Edits to a minibinder against a Streptomyces ANTAR domain-containing protein

The target was an ANTAR domain-containing protein from Streptomyces.

Target sequence: MSPPTPPGRPPLDPPGTIVRSAARGIARRLAEQHQVVGALSSVVDLVDNGESDSALDEIGLVIQHHRLPVPRTEYEWLVVAATQLDSLDSLTDTGVERFVVDER

Starting binder sequence: SPDEALEAQLEFQLASAVYIYEQFGKRRLKALAKAEADPEGGEEAEPIIRRLAERERAYKAEAASLTRQLEEVRRRLQ

Here is the predicted structure of the unmutated complex.
């Protein structure tokens, strides 16, 4: 998995776009294991309402509790979003980096 | 069995909801303590504390709903 290419024109909510995409990726991976977590729907709603920093908190909690593997490229984009949101503590407080896996 | 699979799924969802509302409760209490220690920051802290309380309530409600569903499934398995 390659990092996303830079957009030619930035979207209106660049960090929100990243967070929504990560939530959907996590939800897809859980669905492959026949699992559902309600927080992932909440994350998308929070992004759509301009609360992407809160959404990032919830992603961190889901990853932490369920010890979910996070692809390195997805983690790198979460760091970009967290930096833009001034909310890196959403990732460090939940220890998301502990669950990062490299994929080739 | 379908009911055994549903029980496991509900247990997974319930554990997630409970963990999440417990974490929001801890963050709410931390934010309250910080606001009490810094009177000048109290007005800025109020919307943060309110948001945390609302999220805590939402996940508590989800946990209650999942508990009822889990009790029903367990009755069918008994």
């Amino acid at each position: 998995m390659s990092p996303p290419t830079p957009p030619g024109r930035p979207p209106l909510d660049p960090p929100g776009t990243i967070v929504r995409s990560a939530a959907r990726g996590i939800a897809r991976r859980l669905a492959e294991q026949h699992q559902v977590v309600g927080a992932l729907s909440s994350v998308v709603d929070l992004v759509d309402n301009g609360e992407s920093d809160s959404a990032l908190d919830e992603i961190g909690l889901v990853i932490q509790h369920h010890r979910l593997p996070v692809p390195r490229t997805e983690y790198e984009w979460l760091v970009v979003a967290a930096t833009q949101l001034d909310s890196l503590d959403s990732l460090t407080d939940t220890g998301v980096e502990r669950f990062v896996v490299d994929e080739r | 069995s379908p009911d055994e699979a549903l029980e496991a799924q509900l247990e997974f969802q319930l554990a997630s909801a409970v963990y999440i509302y417990e974490q929001f409760g801890k963050r709410r209490l931390k934010a309250l303590a910080k606001a009490e220690a810094d009177p000048e920051g109290g007005e800025e802290a109020e919307p943060i504390i309110r948001r945390l309380a609302e999220r805590e309530r939402a996940y508590k409600a989800e946990a209650a709903s999942l508990t009822r569903q889990l009790e029903e499934v367990r009755r069918r398995l008994q």

All structures and binding effects described here are computational predictions, and experiments would be needed to confirm them.

(1) The Q13V mutant ranked worse than the starting design, which served as the reference. Gln13, in the binder's first helix, had rested against Val36 in a loop of the target. With valine in its place, the binder could not be positioned reliably, so no new contacts could be assigned. Pairing two valines is chemically reasonable, but the shorter, branched side chain may have lacked glutamine's reach or been less suited to the helix.

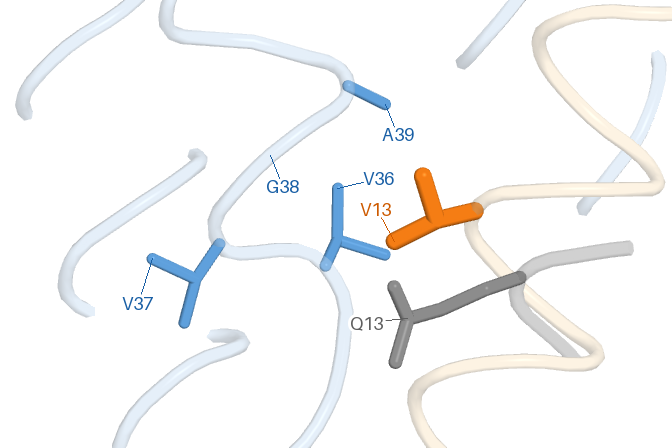
The Q13V edit, with the old side chain in gray, the new one in orange, and target residues Val36, Val37, Gly38 and Ala39 in blue. Here and below, any dashes link polar atoms that lie close in one sampled model; the text follows the consensus of the predictions, so the two can differ.

(2) I20F was inferior to the reference by the score. Ile20, also in the first helix, had made a nonpolar contact with Leu61 on a target helix, and the mutant had no dependable binding geometry. Phenylalanine kept the position hydrophobic, which suggested that the difficulty lay in the size or rigidity of its ring.

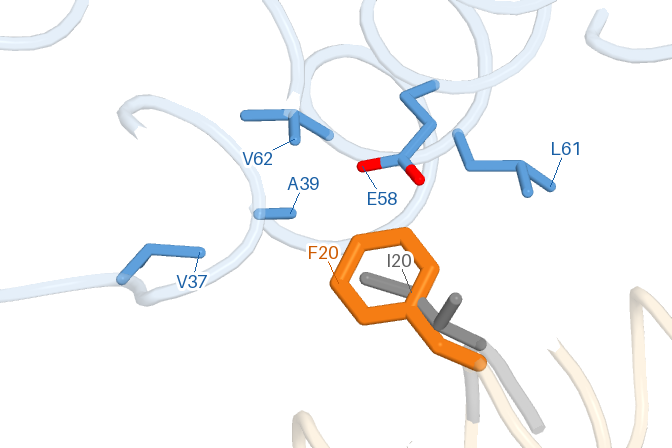
The I20F edit beside target residues Val37, Ala39, Glu58, Leu61 and Val62.

(3) With Q23M, the modelled interaction became weaker. The binder's Gln23 lay about one helical turn beyond Ile20 and touched the same target residue, Leu61. Methionine might seem a natural partner for leucine, yet the predicted complex was uncertain. The polar amide may have suited this position better, although no hydrogen bond from Gln23 was seen that would explain the preference.

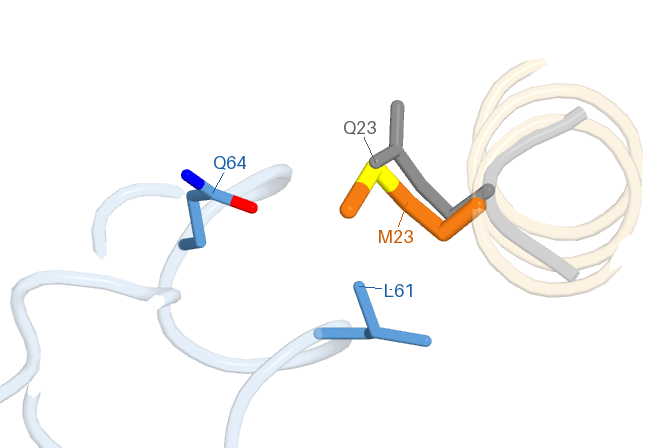
The Q23M edit near target Leu61 and Gln64, with the mutant superimposed on the reference pose.

(4) The I20V mutant ranked worse than the reference. Valine retains isoleucine's branching but has one carbon fewer, and it may have reached less well toward the target's Leu61. This remained an inference, because the mutant's placement was too uncertain to show what became of that contact.

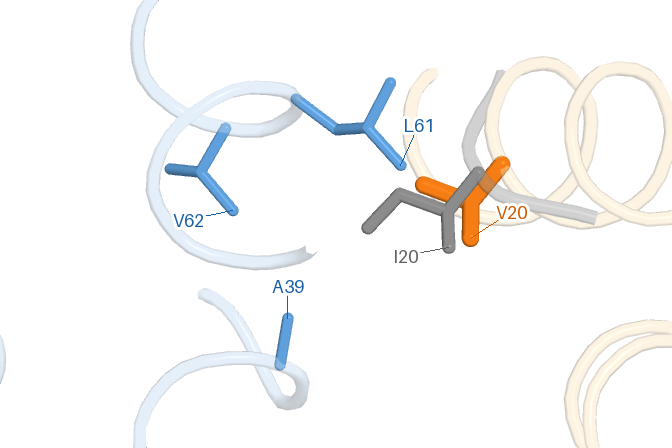
The I20V edit, overlaid on the reference pose, with target Ala39, Leu61 and Val62.

(5) Q13Y caused the modelled interface to deteriorate. The contact between binder Gln13 and target Val36 gave way to a complex with no well-defined arrangement. Neither a small branched residue nor a large aromatic one had matched glutamine, consistent with a preference for a flexible, polar side chain beside this loop.

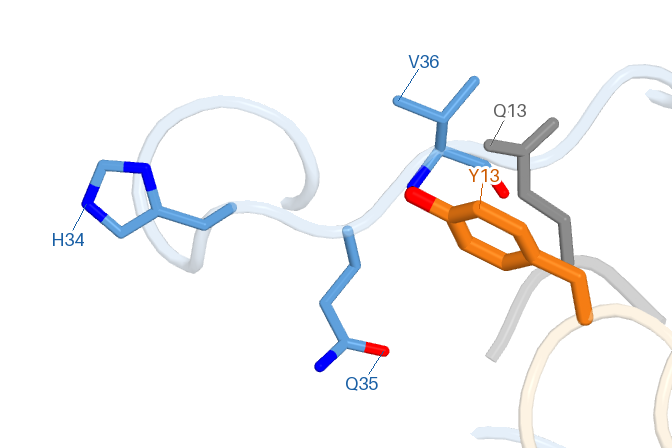
The Q13Y edit next to target residues His34, Gln35 and Val36.

(6) By the score, I20Q was inferior, and the starting design remained the reference. The edit put a polar amide where the binder's isoleucine had met target Leu61, and no trustworthy docking resulted. An amide is costly to remove from water unless it finds hydrogen-bond partners, which a leucine side chain cannot supply, so the position probably needed nonpolar character.

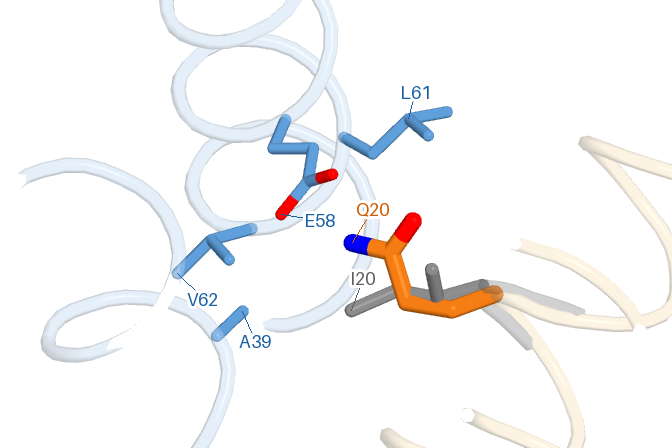
The I20Q edit among target Ala39, Glu58, Leu61 and Val62, with the mutant placed in the reference pose.

(7) The A15E mutant ranked far better and became the reference. Ala15, in the binder's first helix, had only grazed the target's His65, and the new glutamate was likewise in marginal contact with it. The contacts therefore did not explain the large gain. A carboxylate can interact favorably with histidine, but no hydrogen bond between the two appeared in this model.

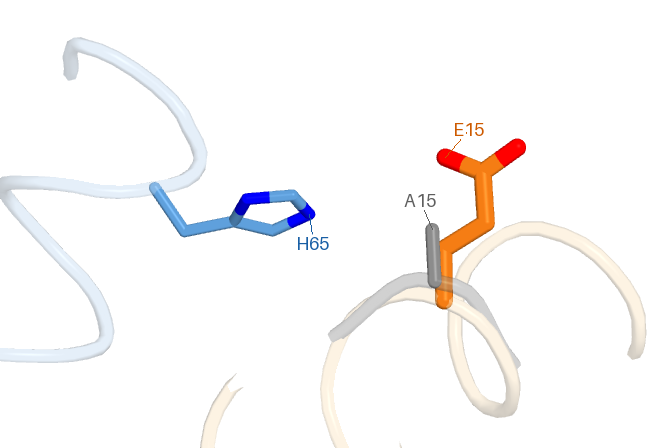
The A15E edit and target residue His65.

(8) Adding R27A to the A15E reference made the modelled interaction much weaker. Arg27, further along the binder's first helix, had formed a salt bridge with the target's Asp57. With alanine, the binder had no reliable position on the target. The edit removed both a positive charge and most of a long side chain, and either loss could have contributed.

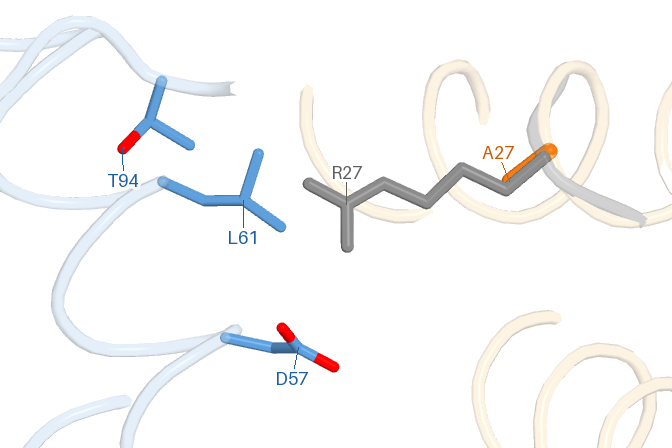
The R27A edit with target Asp57, Leu61 and Thr94, shown with the mutant aligned to the reference pose.

(9) With F24M, the modelled interface improved greatly, and A15E/F24M was carried forward. Phe24 in the first helix had packed against target Glu58 and Leu61, whereas methionine only brushed them. Elsewhere, binder Arg27 gained a contact with target Leu61, and binder Arg51, in the second helix, gained a salt bridge to target Glu51. Since direct contact at the edited position decreased, the benefit may have been indirect, with a flexible chain letting nearby surfaces settle together more easily than the rigid ring had.

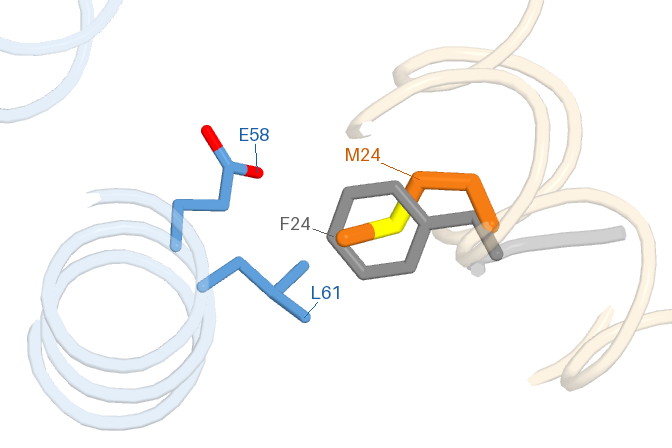
The F24M edit facing target residues Glu58 and Leu61.

(10) Y59I was far inferior to the new reference by the score. Tyr59, in the binder's second helix, had lain against target Ala39 and Glu58 and formed hydrogen bonds with Ser42 and Glu58. The isoleucine mutant could not be placed with confidence. Its shorter side chain has neither a ring nor a hydroxyl, so it probably could not provide the same combination of packing and polar bonding.

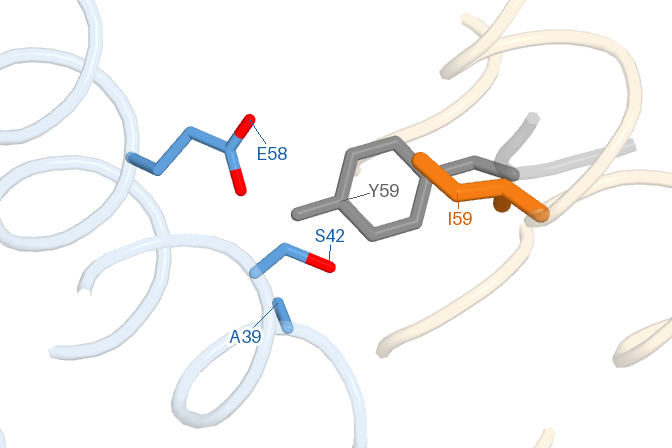
The Y59I edit with target residues Ala39, Ser42 and Glu58.

(11) The R55D mutant ranked far worse. Arg55, one turn from Tyr59 in the second helix, had made a salt bridge to target Glu58, a hydrogen bond to Ser42 and a packing contact with Leu46. The mutant adopted a different pose, in which Asp55 touched target Ala39 and hydrogen-bonded to Ser41 and Ser42. Its negative charge also lay close to that of Glu58. Replacing attraction with repulsion probably outweighed whatever the new contacts offered.

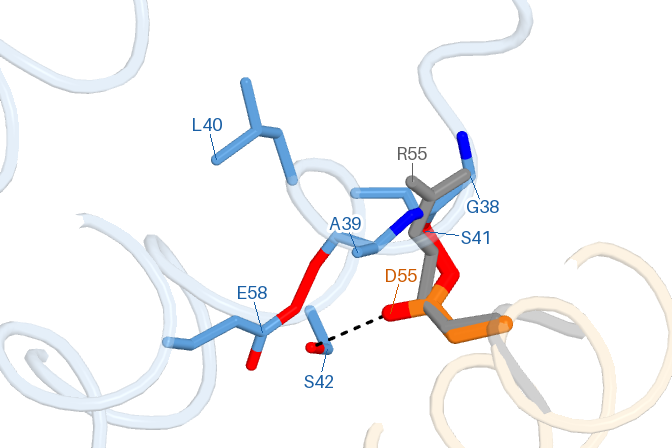
The R55D edit near target Ala39, Ser41, Ser42 and Glu58, with the reference binder superimposed on the mutant's pose.

(12) I20M strengthened the modelled interaction, making A15E/I20M/F24M the reference. Met20 kept isoleucine's contact with target Leu61 and also reached Glu58. Binder Glu15 now packed against target His65 and hydrogen-bonded to it, while binder Phe12 gained target Val36 and lost Leu30. Also lost were the packing of binder Ser16 against target His66 and the hydrogen bond from binder Tyr19 to target Gln64. Taken with the phenylalanine, valine and glutamine mutants, this suggested that position 20 favored a side chain that was at once long, flexible and nonpolar. Those three had been made in the starting design, however, so the comparison was indirect.

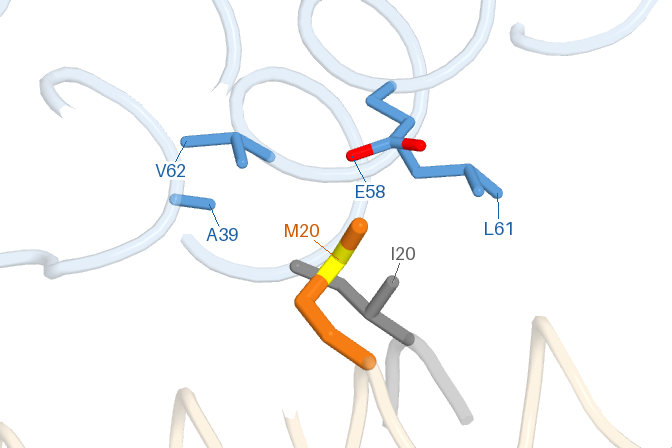
The I20M edit alongside target Ala39, Glu58, Leu61 and Val62.

(13) After the Q23F edit, the modelled interface deteriorated sharply. Binder Gln23 had still been in contact with target Leu61, and phenylalanine left the binding geometry unresolved. Both a flexible and an aromatic hydrophobic residue had now fared worse than glutamine here. Proximity to a leucine was apparently not enough to make a nonpolar side chain favorable, although the contacts did not reveal why.

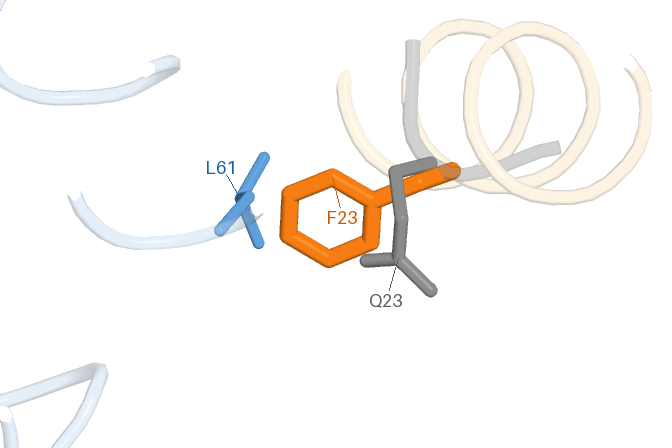
The Q23F edit and target Leu61, with the mutant overlaid on the reference pose.

(14) Y59W ranked far worse than the reference. Tryptophan preserved tyrosine's contact with target Ala39 and a hydrogen bond to Glu58, but it packed against Ser42 in place of Glu58. In the binder's first helix, Glu15 lost its hydrogen bond to target His65, Ser16 its contact with target Val37, and Met24 its packing against target Glu58, although Tyr19 regained its hydrogen bond to target Gln64. The larger ring seemed to have been accommodated at the expense of the fit along the other helix.

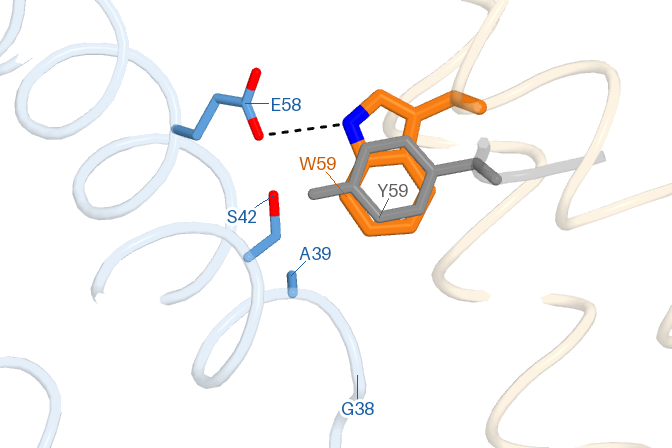
The Y59W edit beside target residues Gly38, Ala39, Ser42 and Glu58.

(15) With R27V, the modelled interaction became far weaker. In this reference, binder Arg27 lay against target Leu61 and no longer formed the salt bridge to Asp57, yet replacing it again left the complex poorly defined. Loss of that bridge alone could therefore not account for both the alanine and valine results. Arginine's length, perhaps together with its general attraction to a nearby acidic surface, was a more likely explanation.

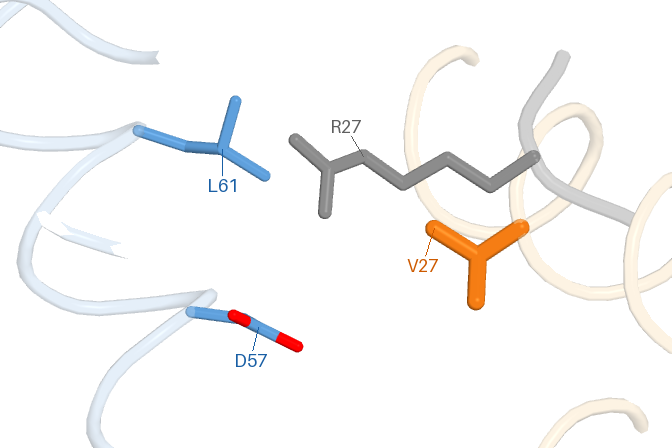
The R27V edit near target residues Asp57 and Leu61.

(16) R55H was inferior by the score and was not retained. Histidine kept the contact with target Leu46, but it made a hydrogen bond to Glu58 in place of arginine's salt bridge and did not bond to Ser42. Binder Tyr59 also ceased to pack against target Glu58. The penalty was smaller than that of R55D in the earlier reference, as might be expected for a mostly neutral residue that reduced the attraction to Glu58 without reversing it.

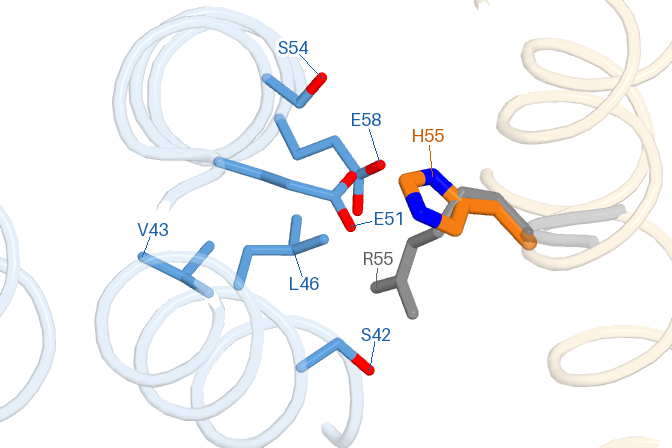
The R55H edit surrounded by target Ser42, Val43, Leu46, Glu51, Ser54 and Glu58.

The best design overall was A15E/I20M/F24M, which ranked far better than the starting design and had a confidently predicted interface.

Final binder sequence: SPDEALEAQLEFQLESAVYMYEQMGKRRLKALAKAEADPEGGEEAEPIIRRLAERERAYKAEAASLTRQLEEVRRRLQ

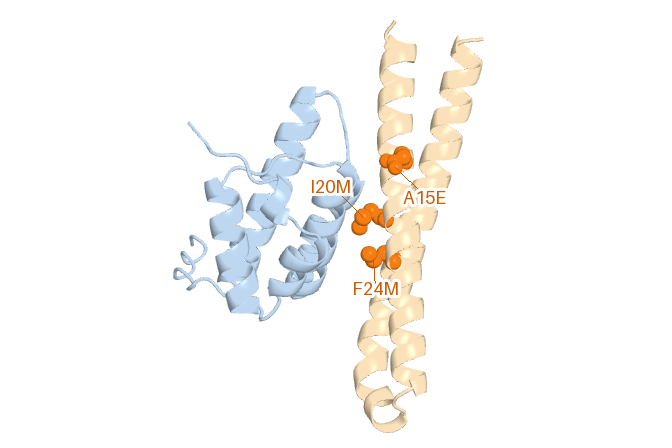
The whole final complex, with the target in pale blue, the binder in pale orange and the side chains that differ from the start as orange spheres.

The predictions favored a binder whose first helix covered the target's Leu61 with long side chains, supplied by Tyr19, Met20, Gln23, Met24 and Arg27. Flexible, nonpolar methionine was the best residue tried at positions 20 and 24, while position 23 favored polar glutamine and position 27 the long, charged arginine. Earlier in that helix, glutamate was preferred to alanine at position 15, beside target His65, and glutamine was preferred at position 13, against target Val36. Binder Gln9, Phe12 and Ser16 between them contacted the target's Gln35 to Val37 loop and His66, but like Tyr19 they were not varied.

On the second helix, the predictions favored Arg55 and Tyr59, which engaged the target's Glu58 through a salt bridge and a hydrogen bond while packing against Leu46 and Ala39, respectively. Binder Arg51, also unvaried, added a salt bridge to target Glu51. The changes they disfavored were loss or reversal of the positive charge at position 55, short side chains at 27, valine or tyrosine at 13, hydrophobic replacements at 23, a smaller or polar residue at 20, phenylalanine at 20 or 24, and either isoleucine or the bulkier tryptophan in place of Tyr59.